The target was a Solidesulfovibrio response regulator, a protein containing CheY-like receiver, AAA-type ATPase and DNA-binding domains.

Target sequence used: MEHCVNRPKATLCIAERNANIRELLRREFAREGYGVVTAGSGAEVLMRLASPVGVDLLVLDDEIADPDGGSLVPLLTRLYPELAVVLHVYAGADAAGQGLRQVEKGGDFERLKAVVGEVLGAQAQAK

Starting nanobody sequence: DVQLVESGGGLVQPGGSLRLSCAASESISDMLLIAWYRQGPGEQRELVAVILSNGRQTYADSVKGRFTISRDNAKNMVYLLMSNLRPEDTAVYYCNRNGGFPWGQGTQVTVSS

Modelled complex:
Amino acid sequence: MEHCVNRPKATLCIAERNANIRELLRREFAREGYGVVTAGSGAEVLMRLASPVGVDLLVLDDEIADPDGGSLVPLLTRLYPELAVVLHVYAGADAAGQGLRQVEKGGDFERLKAVVGEVLGAQAQAK
Amino acid sequence: DVQLVESGGGLVQPGGSLRLSCAASESISDMLLIAWYRQGPGEQRELVAVILSNGRQTYADSVKGRFTISRDNAKNMVYLLMSNLRPEDTAVYYCNRNGGFPWGQGTQVTVSS
Repeated sequence: MEHCVNRPKATLCIAERNANIRELLRREFAREGYGVVTAGSGAEVLMRLASPVGVDLLVLDDEIADPDGGSLVPLLTRLYPELAVVLHVYAGADAAGQGLRQVEKGGDFERLKAVVGEVLGAQAQAK
Repeated sequence: DVQLVESGGGLVQPGGSLRLSCAASESISDMLLIAWYRQGPGEQRELVAVILSNGRQTYADSVKGRFTISRDNAKNMVYLLMSNLRPEDTAVYYCNRNGGFPWGQGTQVTVSS
């Protein structure tokens, strides 16, 4: 796979507090042909989203939150109303993600990759 | 469209300070995010600092502790106070909402002995 002639099919921001899991996710999605930027905190998410590079979809782990301001989702909805967001959550965590696709954490990332593809596919058709 | 106009750039020696200004054509009170960006010679534009409408500030690692972003809603101004400047801070500086088009002309900062 030659980097000079290939463009990523979309650019993802992967927000995950654990550095080892974050790197595993980066590699999994890069293998799928995505451009990937990563964030380990809510502040880093904002820096990635405000970057000129542009982000098509955010995978947001439920441990990435602003404890003082609560969930990051309401702020992102106001700042980036057209940003696709997929929540990566433990079971039973649905209040912060009203109307957003949620994927429960599991033993592998195949379901997460499938949902990311579905959300991006739907976004492309709406456009 | 809201226009953001940068000013205050110039030539400064290493270790010096400079204050950049960003003047908005409309009220900034409702602008949830305003940010400063920079583009050095032959480089891609990069984010430097973000300020939210609630006053929260976030900085790139390369400028933490040296740069301060602030906003004055009454004057429709956003500022970037740059201290302890280094040659690698040489760039055209831009202010923008959310990193999207359109971009202003920017203001040149040159740090050279």

All structures and binding effects described here were predicted by computation, and none was measured.

## Candidate 1

With Leu33Phe/Gly99Ser, the modelled complex seemed far more loosely bound. In the starting binder, Leu33 in CDR1 rested against target Ala50 and Leu79, while Gly99 in CDR3 grazed target Ala50. The variant could not be placed reliably, so crowding by the larger ring was only a possible explanation. The starting design remained the current lead.

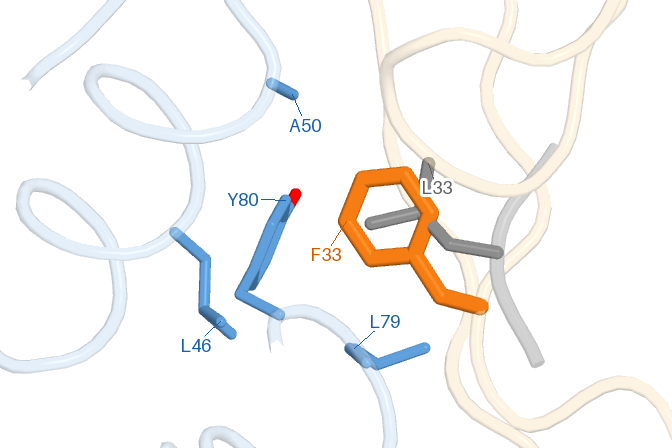
Leu33Phe beside target Leu46, Ala50, Leu79 and Tyr80, with the old side chain gray, the new one orange and target residues blue. Only one of the repeated predictions is pictured each time, with dashes for its possible hydrogen bonds; some don't hold up in repeat predictions, and the text doesn't count them.

## Candidate 2

The predicted outcome of Leu52Glu/Arg56Gln/Tyr59Asn was a large loss of binding. These CDR2 positions had made only glancing contacts: Leu52 with target Leu46 and Leu75, Arg56 with target Asp66 and Asp68, and Tyr59 with target Met47. No dependable pose emerged, though a charged glutamate beside the target's leucines may have been costly.

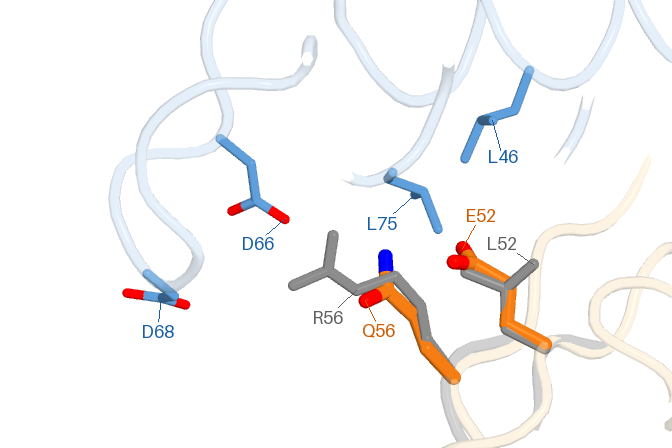
Leu52Glu/Arg56Gln overlaid on the earlier pose, near target Leu46, Asp66, Asp68 and Leu75.

## Candidate 3

Introducing Leu32Tyr/Val50Pro/Arg56Ile decreased the binder's predicted affinity. In CDR1, Leu32 had lain against target Arg78 and Leu79, whereas tyrosine met Leu75 and Arg78. In CDR2, Pro50 kept valine's contact with target Met47, and Ile56 found no steady partner. Binder Asn98 gained contact with target Leu79, but binder Thr58 lost target Ala43, perhaps because proline disturbed the neighboring strands.

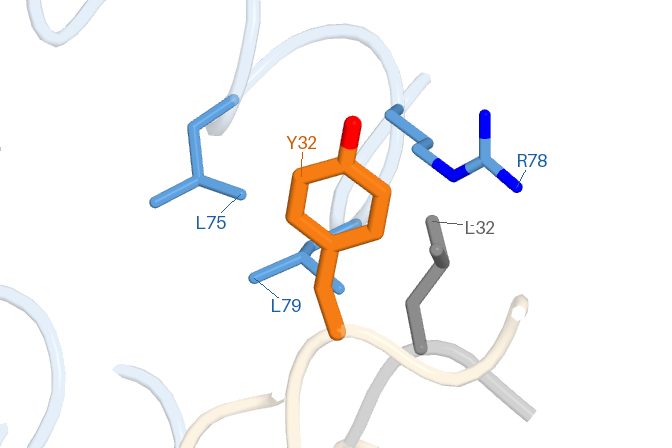
Leu32Tyr with target Leu75, Arg78 and Leu79.

## Candidate 4

The Leu32Arg/Leu33Trp variant, modelled with the target, appeared to be a much weaker binder. Both original leucines had touched target Leu79, and the variant had no trustworthy pose. Tryptophan may have been too bulky, or arginine may have been repelled by target Arg78.

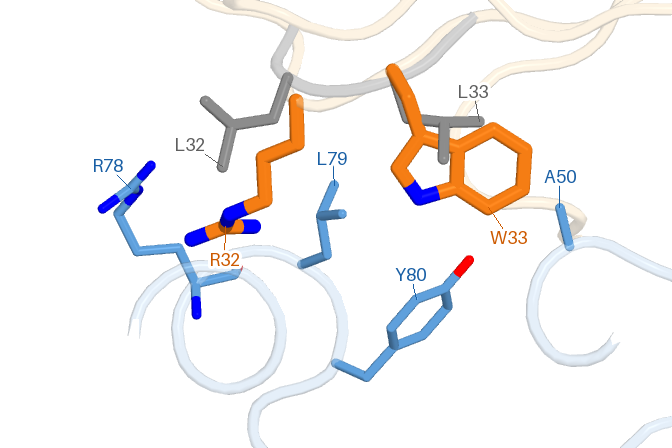
Leu32Arg/Leu33Trp overlaid on the earlier pose, near target Ala50, Arg78, Leu79 and Tyr80.

## Candidate 5

Arg56Val/Asn98Ser/Phe101Ala made predicted binding weaker. Asn98 in CDR3 had hydrogen-bonded to the backbone of target Leu79 and leaned on target Tyr80, whereas the shorter serine only brushed Tyr80. Binder Val56 had no lasting contact, nor did position 101 before or after. The lost hydrogen bond was the most visible change, but its cost was not isolated.

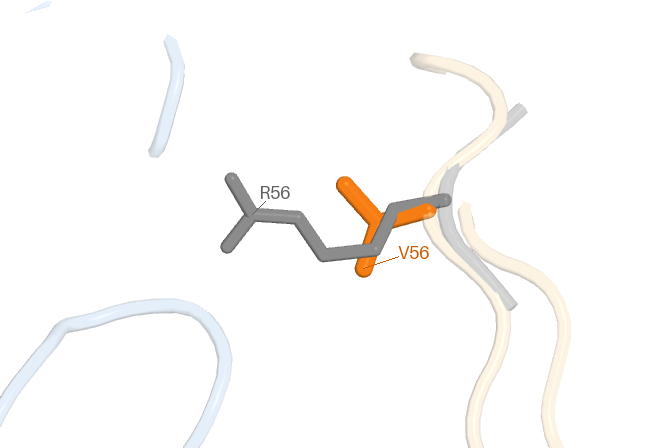
Arg56Val, with the old binder overlaid on the new pose and no target residue close enough to draw.

## Candidate 6

With Leu32Ile/Leu33Gln, the complex was predicted to be much more loosely bound. The new contacts were too uncertain to read. Glutamine put a polar amide where leucine had met the nonpolar side chains of target Ala50 and Leu79, a plausible mismatch.

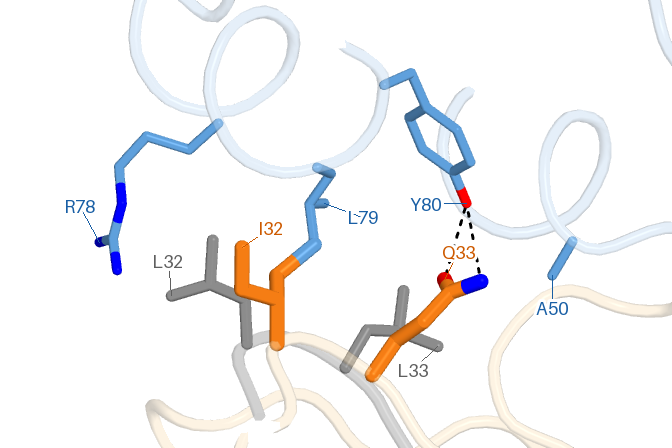
Leu32Ile/Leu33Gln with target Ala50, Arg78, Leu79 and Tyr80.

## Candidate 7

For Leu32Phe/Leu33Ile, the computed outcome was a large loss of target engagement. Both positions stayed hydrophobic, yet no convincing arrangement replaced the leucines' contacts with target Ala50, Arg78 and Leu79. Shape may therefore have mattered, since phenylalanine is larger than leucine and isoleucine branches closer to the backbone.

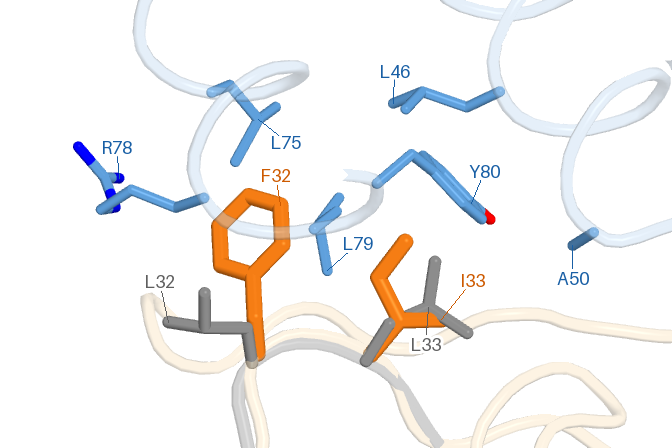
Leu32Phe/Leu33Ile overlaid on the earlier pose, with target residues including Ala50, Arg78 and Leu79.

## Candidate 8

Introducing Arg56Thr/Tyr59Phe increased predicted affinity. Where the long arginine had only skimmed target Asp66 and Asp68, the compact threonine settled against target Pro67, possibly a better fit to that loop. Phe59, like tyrosine, scarcely reached target Met47, and binder Asn98 shifted its packing from target Tyr80 to Leu79. Both edits were carried forward into the current lead.

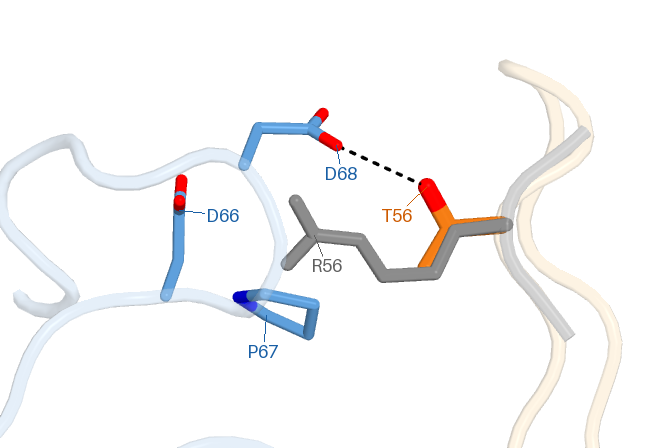
Arg56Thr with target Asp66, Pro67 and Asp68.

## Candidate 9

Modelled in complex, the Ser53Asp/Thr58Val variant was seemingly a stronger binder. Ser53 in CDR2 had lacked a steady partner, but aspartate formed a salt bridge with target Arg78. Val58 kept threonine's contacts with target Ala43 and Met47 while replacing a hydroxyl with a methyl, which probably suited that nonpolar helix surface. Either edit could have helped, and both joined the current lead.

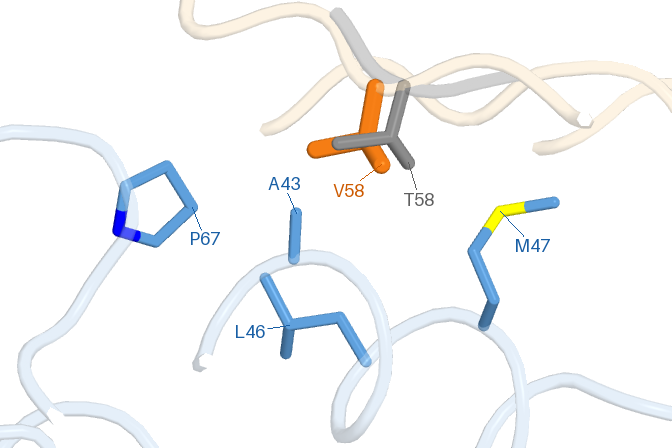
Thr58Val with target Ala43, Leu46, Met47 and Pro67.

## Candidate 10

Leu52Met/Phe59Arg made computed binding far weaker. Met52 touched target Leu75, as leucine did in the current lead, and position 59 still only grazed target Met47. The losses lay elsewhere: binder Leu33 left target Ala50, and binder Thr56 left target Pro67. This suggested a shift in how the binder sat.

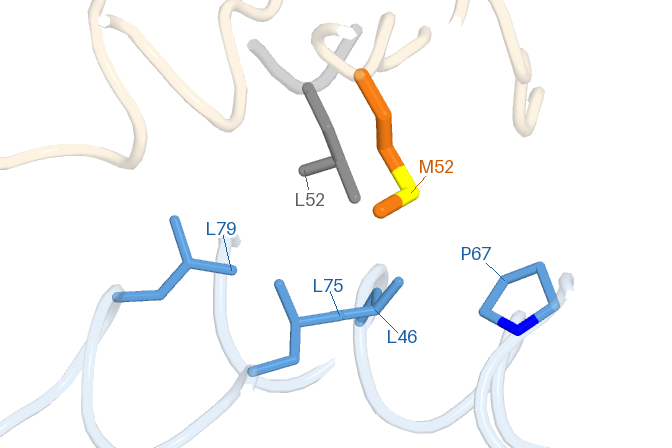
Leu52Met with target Leu46, Pro67, Leu75 and Leu79.

## Candidate 11

With Val50Leu/Thr56Asn, the modelled complex seemed about as tightly bound. Val50 had lightly touched target Met47 and Ala50, and the longer leucine reached target Leu46. Asn56 preserved the hydrogen bond that Thr56 now made to target Asp68 but gave up target Pro67. Gain and loss may have cancelled, and neither edit was kept.

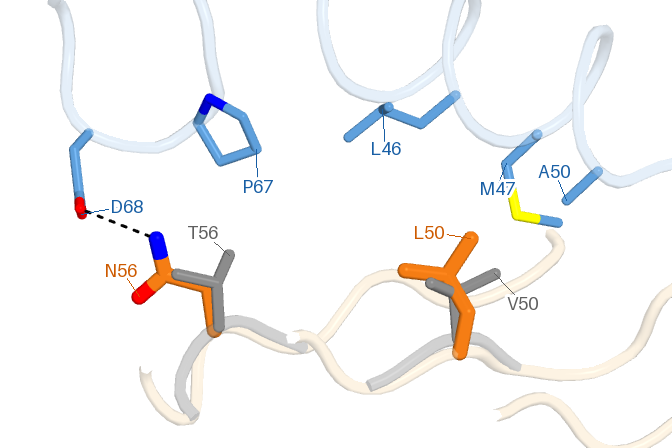
Val50Leu/Thr56Asn with target Leu46, Met47, Ala50, Pro67 and Asp68.

## Candidate 12

The expected result of Leu52Gly/Asp53Trp/Thr56Ser was a large loss of binding. Glycine removed the side chain that had met target Leu75, tryptophan removed the charge paired with target Arg78, and serine lacked threonine's methyl near target Pro67. No reliable pose was found, possibly because so much of CDR2's grip went at once.

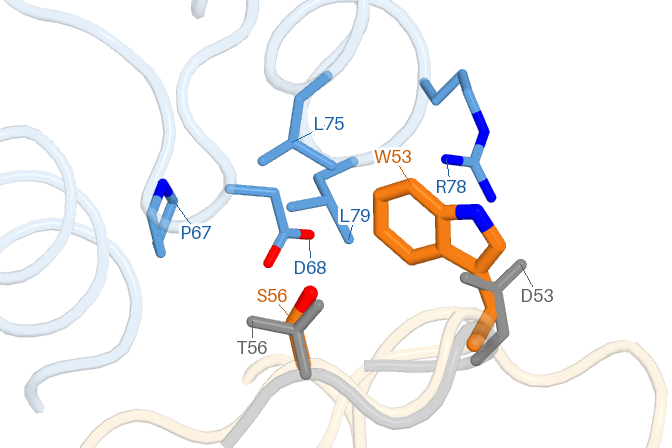
Asp53Trp/Thr56Ser overlaid on the earlier pose, near target Pro67, Asp68, Leu75, Arg78 and Leu79.

## Candidate 13

Introducing Asn98Ser/Phe101Ala left predicted affinity essentially unchanged. Ser98 lost the backbone hydrogen bond to target Leu79 and the packing against target Leu79 and Tyr80, while position 101 stayed disengaged. These contacts thus seemed dispensable here, so the loss in candidate 5 may have reflected Arg56Val or the earlier background. The current lead stood.

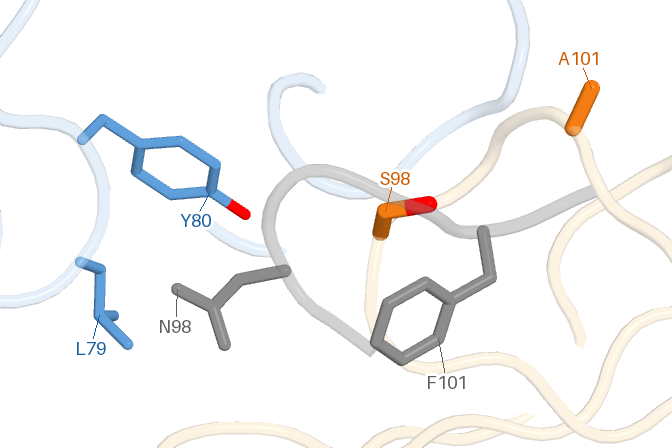
Asn98Ser/Phe101Ala with target Leu79 and Tyr80.

## Candidate 14

The Leu33Phe/Leu52Tyr/Val58Leu variant was modelled as a weaker binder. Phe33 held target Ala50 but lost Leu79, and Tyr52 traded packing against target Leu75 for a hydrogen bond to the backbone of target Leu46. Leu58 added target Leu46 to its contacts, while binder Thr56 parted from target Pro67 and Asp68. The larger side chains may have displaced CDR2 from that loop.

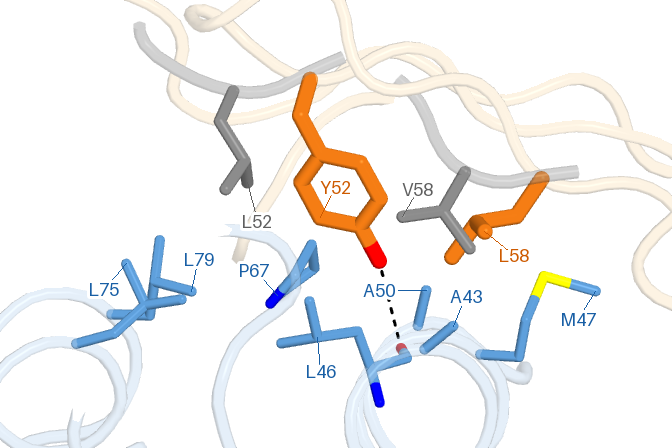
Leu52Tyr/Val58Leu with target residues including Ala43, Leu46, Met47 and Leu75.

## Candidate 15

Leu52Met/Thr56Asp/Val58Ile made predicted binding much weaker. The original residues had spanned target Leu75, Pro67, Asp68, Ala43 and Met47, but the variant could not be positioned with confidence. Asp56 may have been repelled by the target's acidic loop, although Met52 had also featured in an earlier large loss.

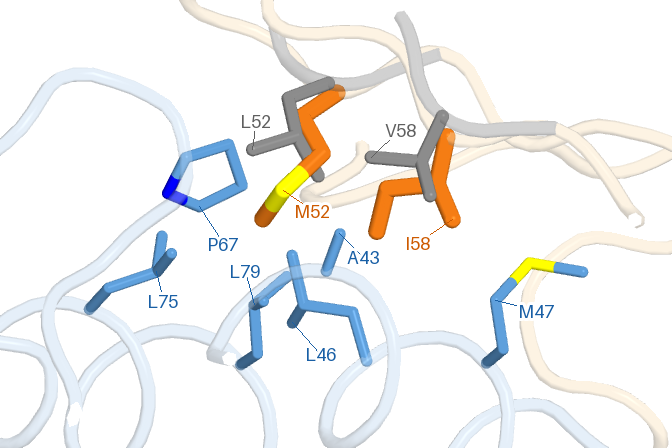
Leu52Met/Val58Ile overlaid on the earlier pose, with target residues including Ala43, Met47 and Leu75.

## Candidate 16

With Leu32Ile/Thr56Arg, the computed complex seemed about as tight as before. Ile32 retained leucine's contacts with target Arg78 and Leu79. Arg56, unlike in the starting design, lay against target Pro67 and formed salt bridges with target Asp66 and Asp68. The cost of ordering and desolvating arginine may have offset those bridges. The edits were not adopted.

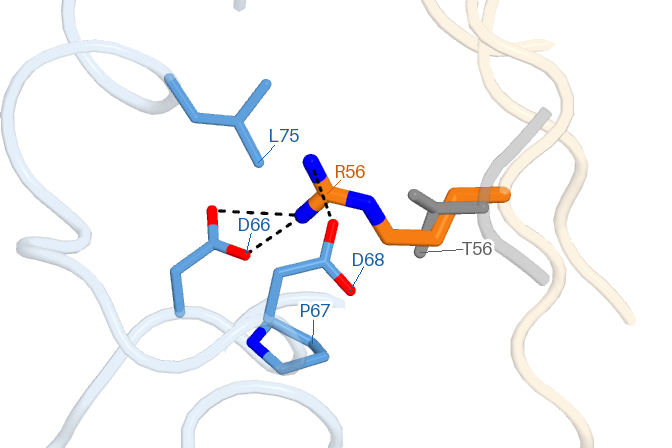
Thr56Arg with target Asp66, Pro67, Asp68 and Leu75.

## Candidate 17

The predicted outcome of Leu33Pro/Leu52Val was a large loss of engagement. Pro33 kept target Leu79 but lost Ala50, and Val52 met target Leu79 in place of Leu75. Binder Leu32 came away from target Arg78 and Leu79, and framework Arg45 from target Pro52. New hydrogen bonds from binder Arg97 and Asn98 to the target backbone apparently did not compensate. Proline may have reshaped CDR1.

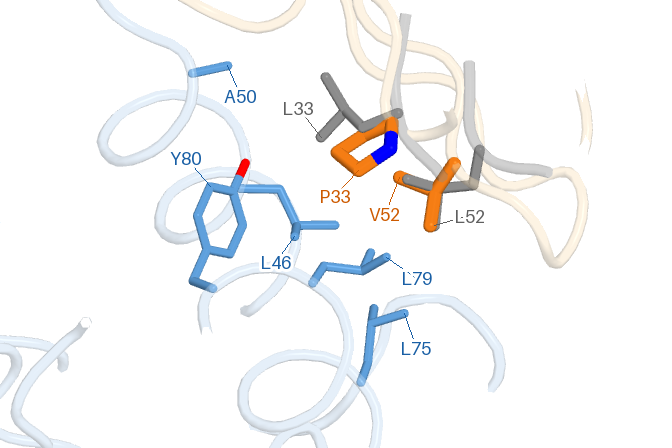
Leu33Pro/Leu52Val with target Leu46, Ala50, Leu75, Leu79 and Tyr80.

## Candidate 18

Introducing Leu32Lys/Thr56Ile/Gly99Pro increased the binder's predicted affinity. Lys32 still lay against target Arg78 and Leu79, presumably through its hydrocarbon stem. Ile56 gave up threonine's hydrogen bond and nestled against target Pro67 and Asp68. Pro99 met target Pro52, where glycine had made no steady contact, and may have stiffened CDR3.

Binder Leu47, Leu52 and Val58 gained contacts with target Ser51, Leu79 and Leu46, respectively. Meanwhile, binder Leu33 lost target Ala50 and Leu79, and binder Arg45 lost target Pro52. No single edit could be credited, and all three entered the current lead.

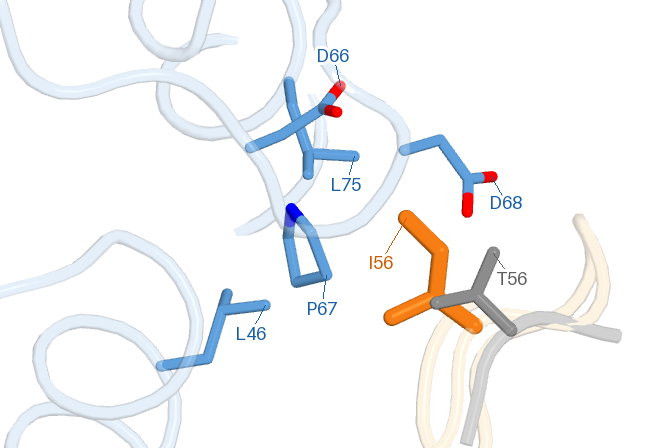
Thr56Ile with target Leu46, Asp66, Pro67, Asp68 and Leu75.

## Candidate 19

Asp53Gln/Phe59Asn made modelled binding far weaker. Neutral Gln53 lost the salt bridge to target Arg78 and found no other partner, while position 59 remained at the fringe of target Met47. The missing charge pair was the likeliest cause, though losing the aromatic ring could also have mattered.

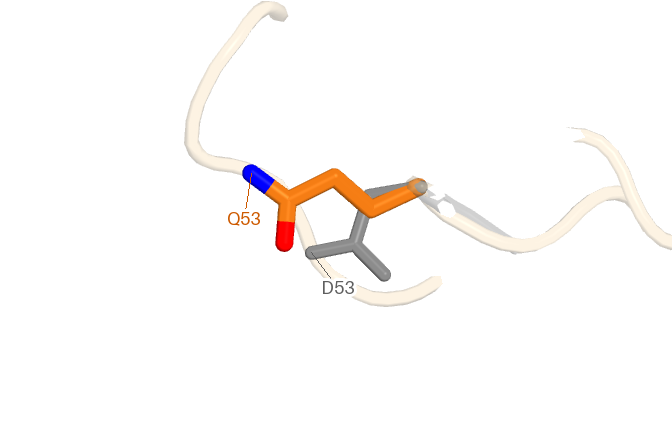
Asp53Gln, with the old binder overlaid on the new pose and no target residue near enough to show.

## The resulting design

Candidate 18 was the best design, with a confidently modelled interface and far better predicted binding than the start. It carried Leu32Lys/Ser53Asp/Arg56Ile/Thr58Val/Tyr59Phe/Gly99Pro.

Final sequence: DVQLVESGGGLVQPGGSLRLSCAASESISDMKLIAWYRQGPGEQRELVAVILDNGIQVFADSVKGRFTISRDNAKNMVYLLMSNLRPEDTAVYYCNRNPGFPWGQGTQVTVSS

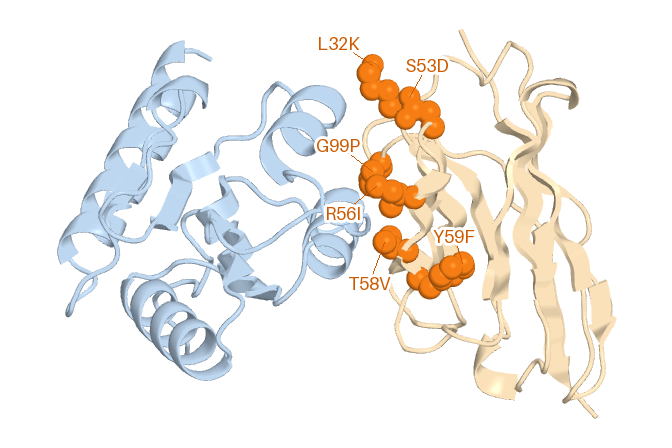
The whole final complex, with the target pale blue, the binder pale orange and side chains that differ from the start as orange spheres.

## What the predictions favored

The predictions favored moderately sized aliphatic side chains against the target's helices: binder Leu47 on target Met47 and Ala50, binder Leu52 on target Leu75 and Leu79, and binder Val58 on target Ala43, Leu46 and Met47. Beside this patch, they favored an acidic Asp53 paired with target Arg78, and a residue at binder position 32 able to lie along Arg78 and Leu79, as leucine, isoleucine and lysine did.

Framework Tyr37 hydrogen-bonded to the backbone of target Ala50 and joined binder Pro99 against target Pro52. Binder position 56 accepted varied chemistry, with isoleucine against target Pro67 and Asp68 in the best design. Salt bridges from that position brought no evident gain, and the hydrogen bond from binder Asn98 appeared optional.

The predictions argued against replacing binder Leu33 or Leu52, since every such candidate fared worse, even though Leu33 ended without steady target contacts. Removing the charge at binder position 53, placing an acid at 56, or exchanging the aromatic ring at 59 for asparagine or arginine also accompanied large predicted losses. Because edits always came in groups, each of these preferences remained an inference.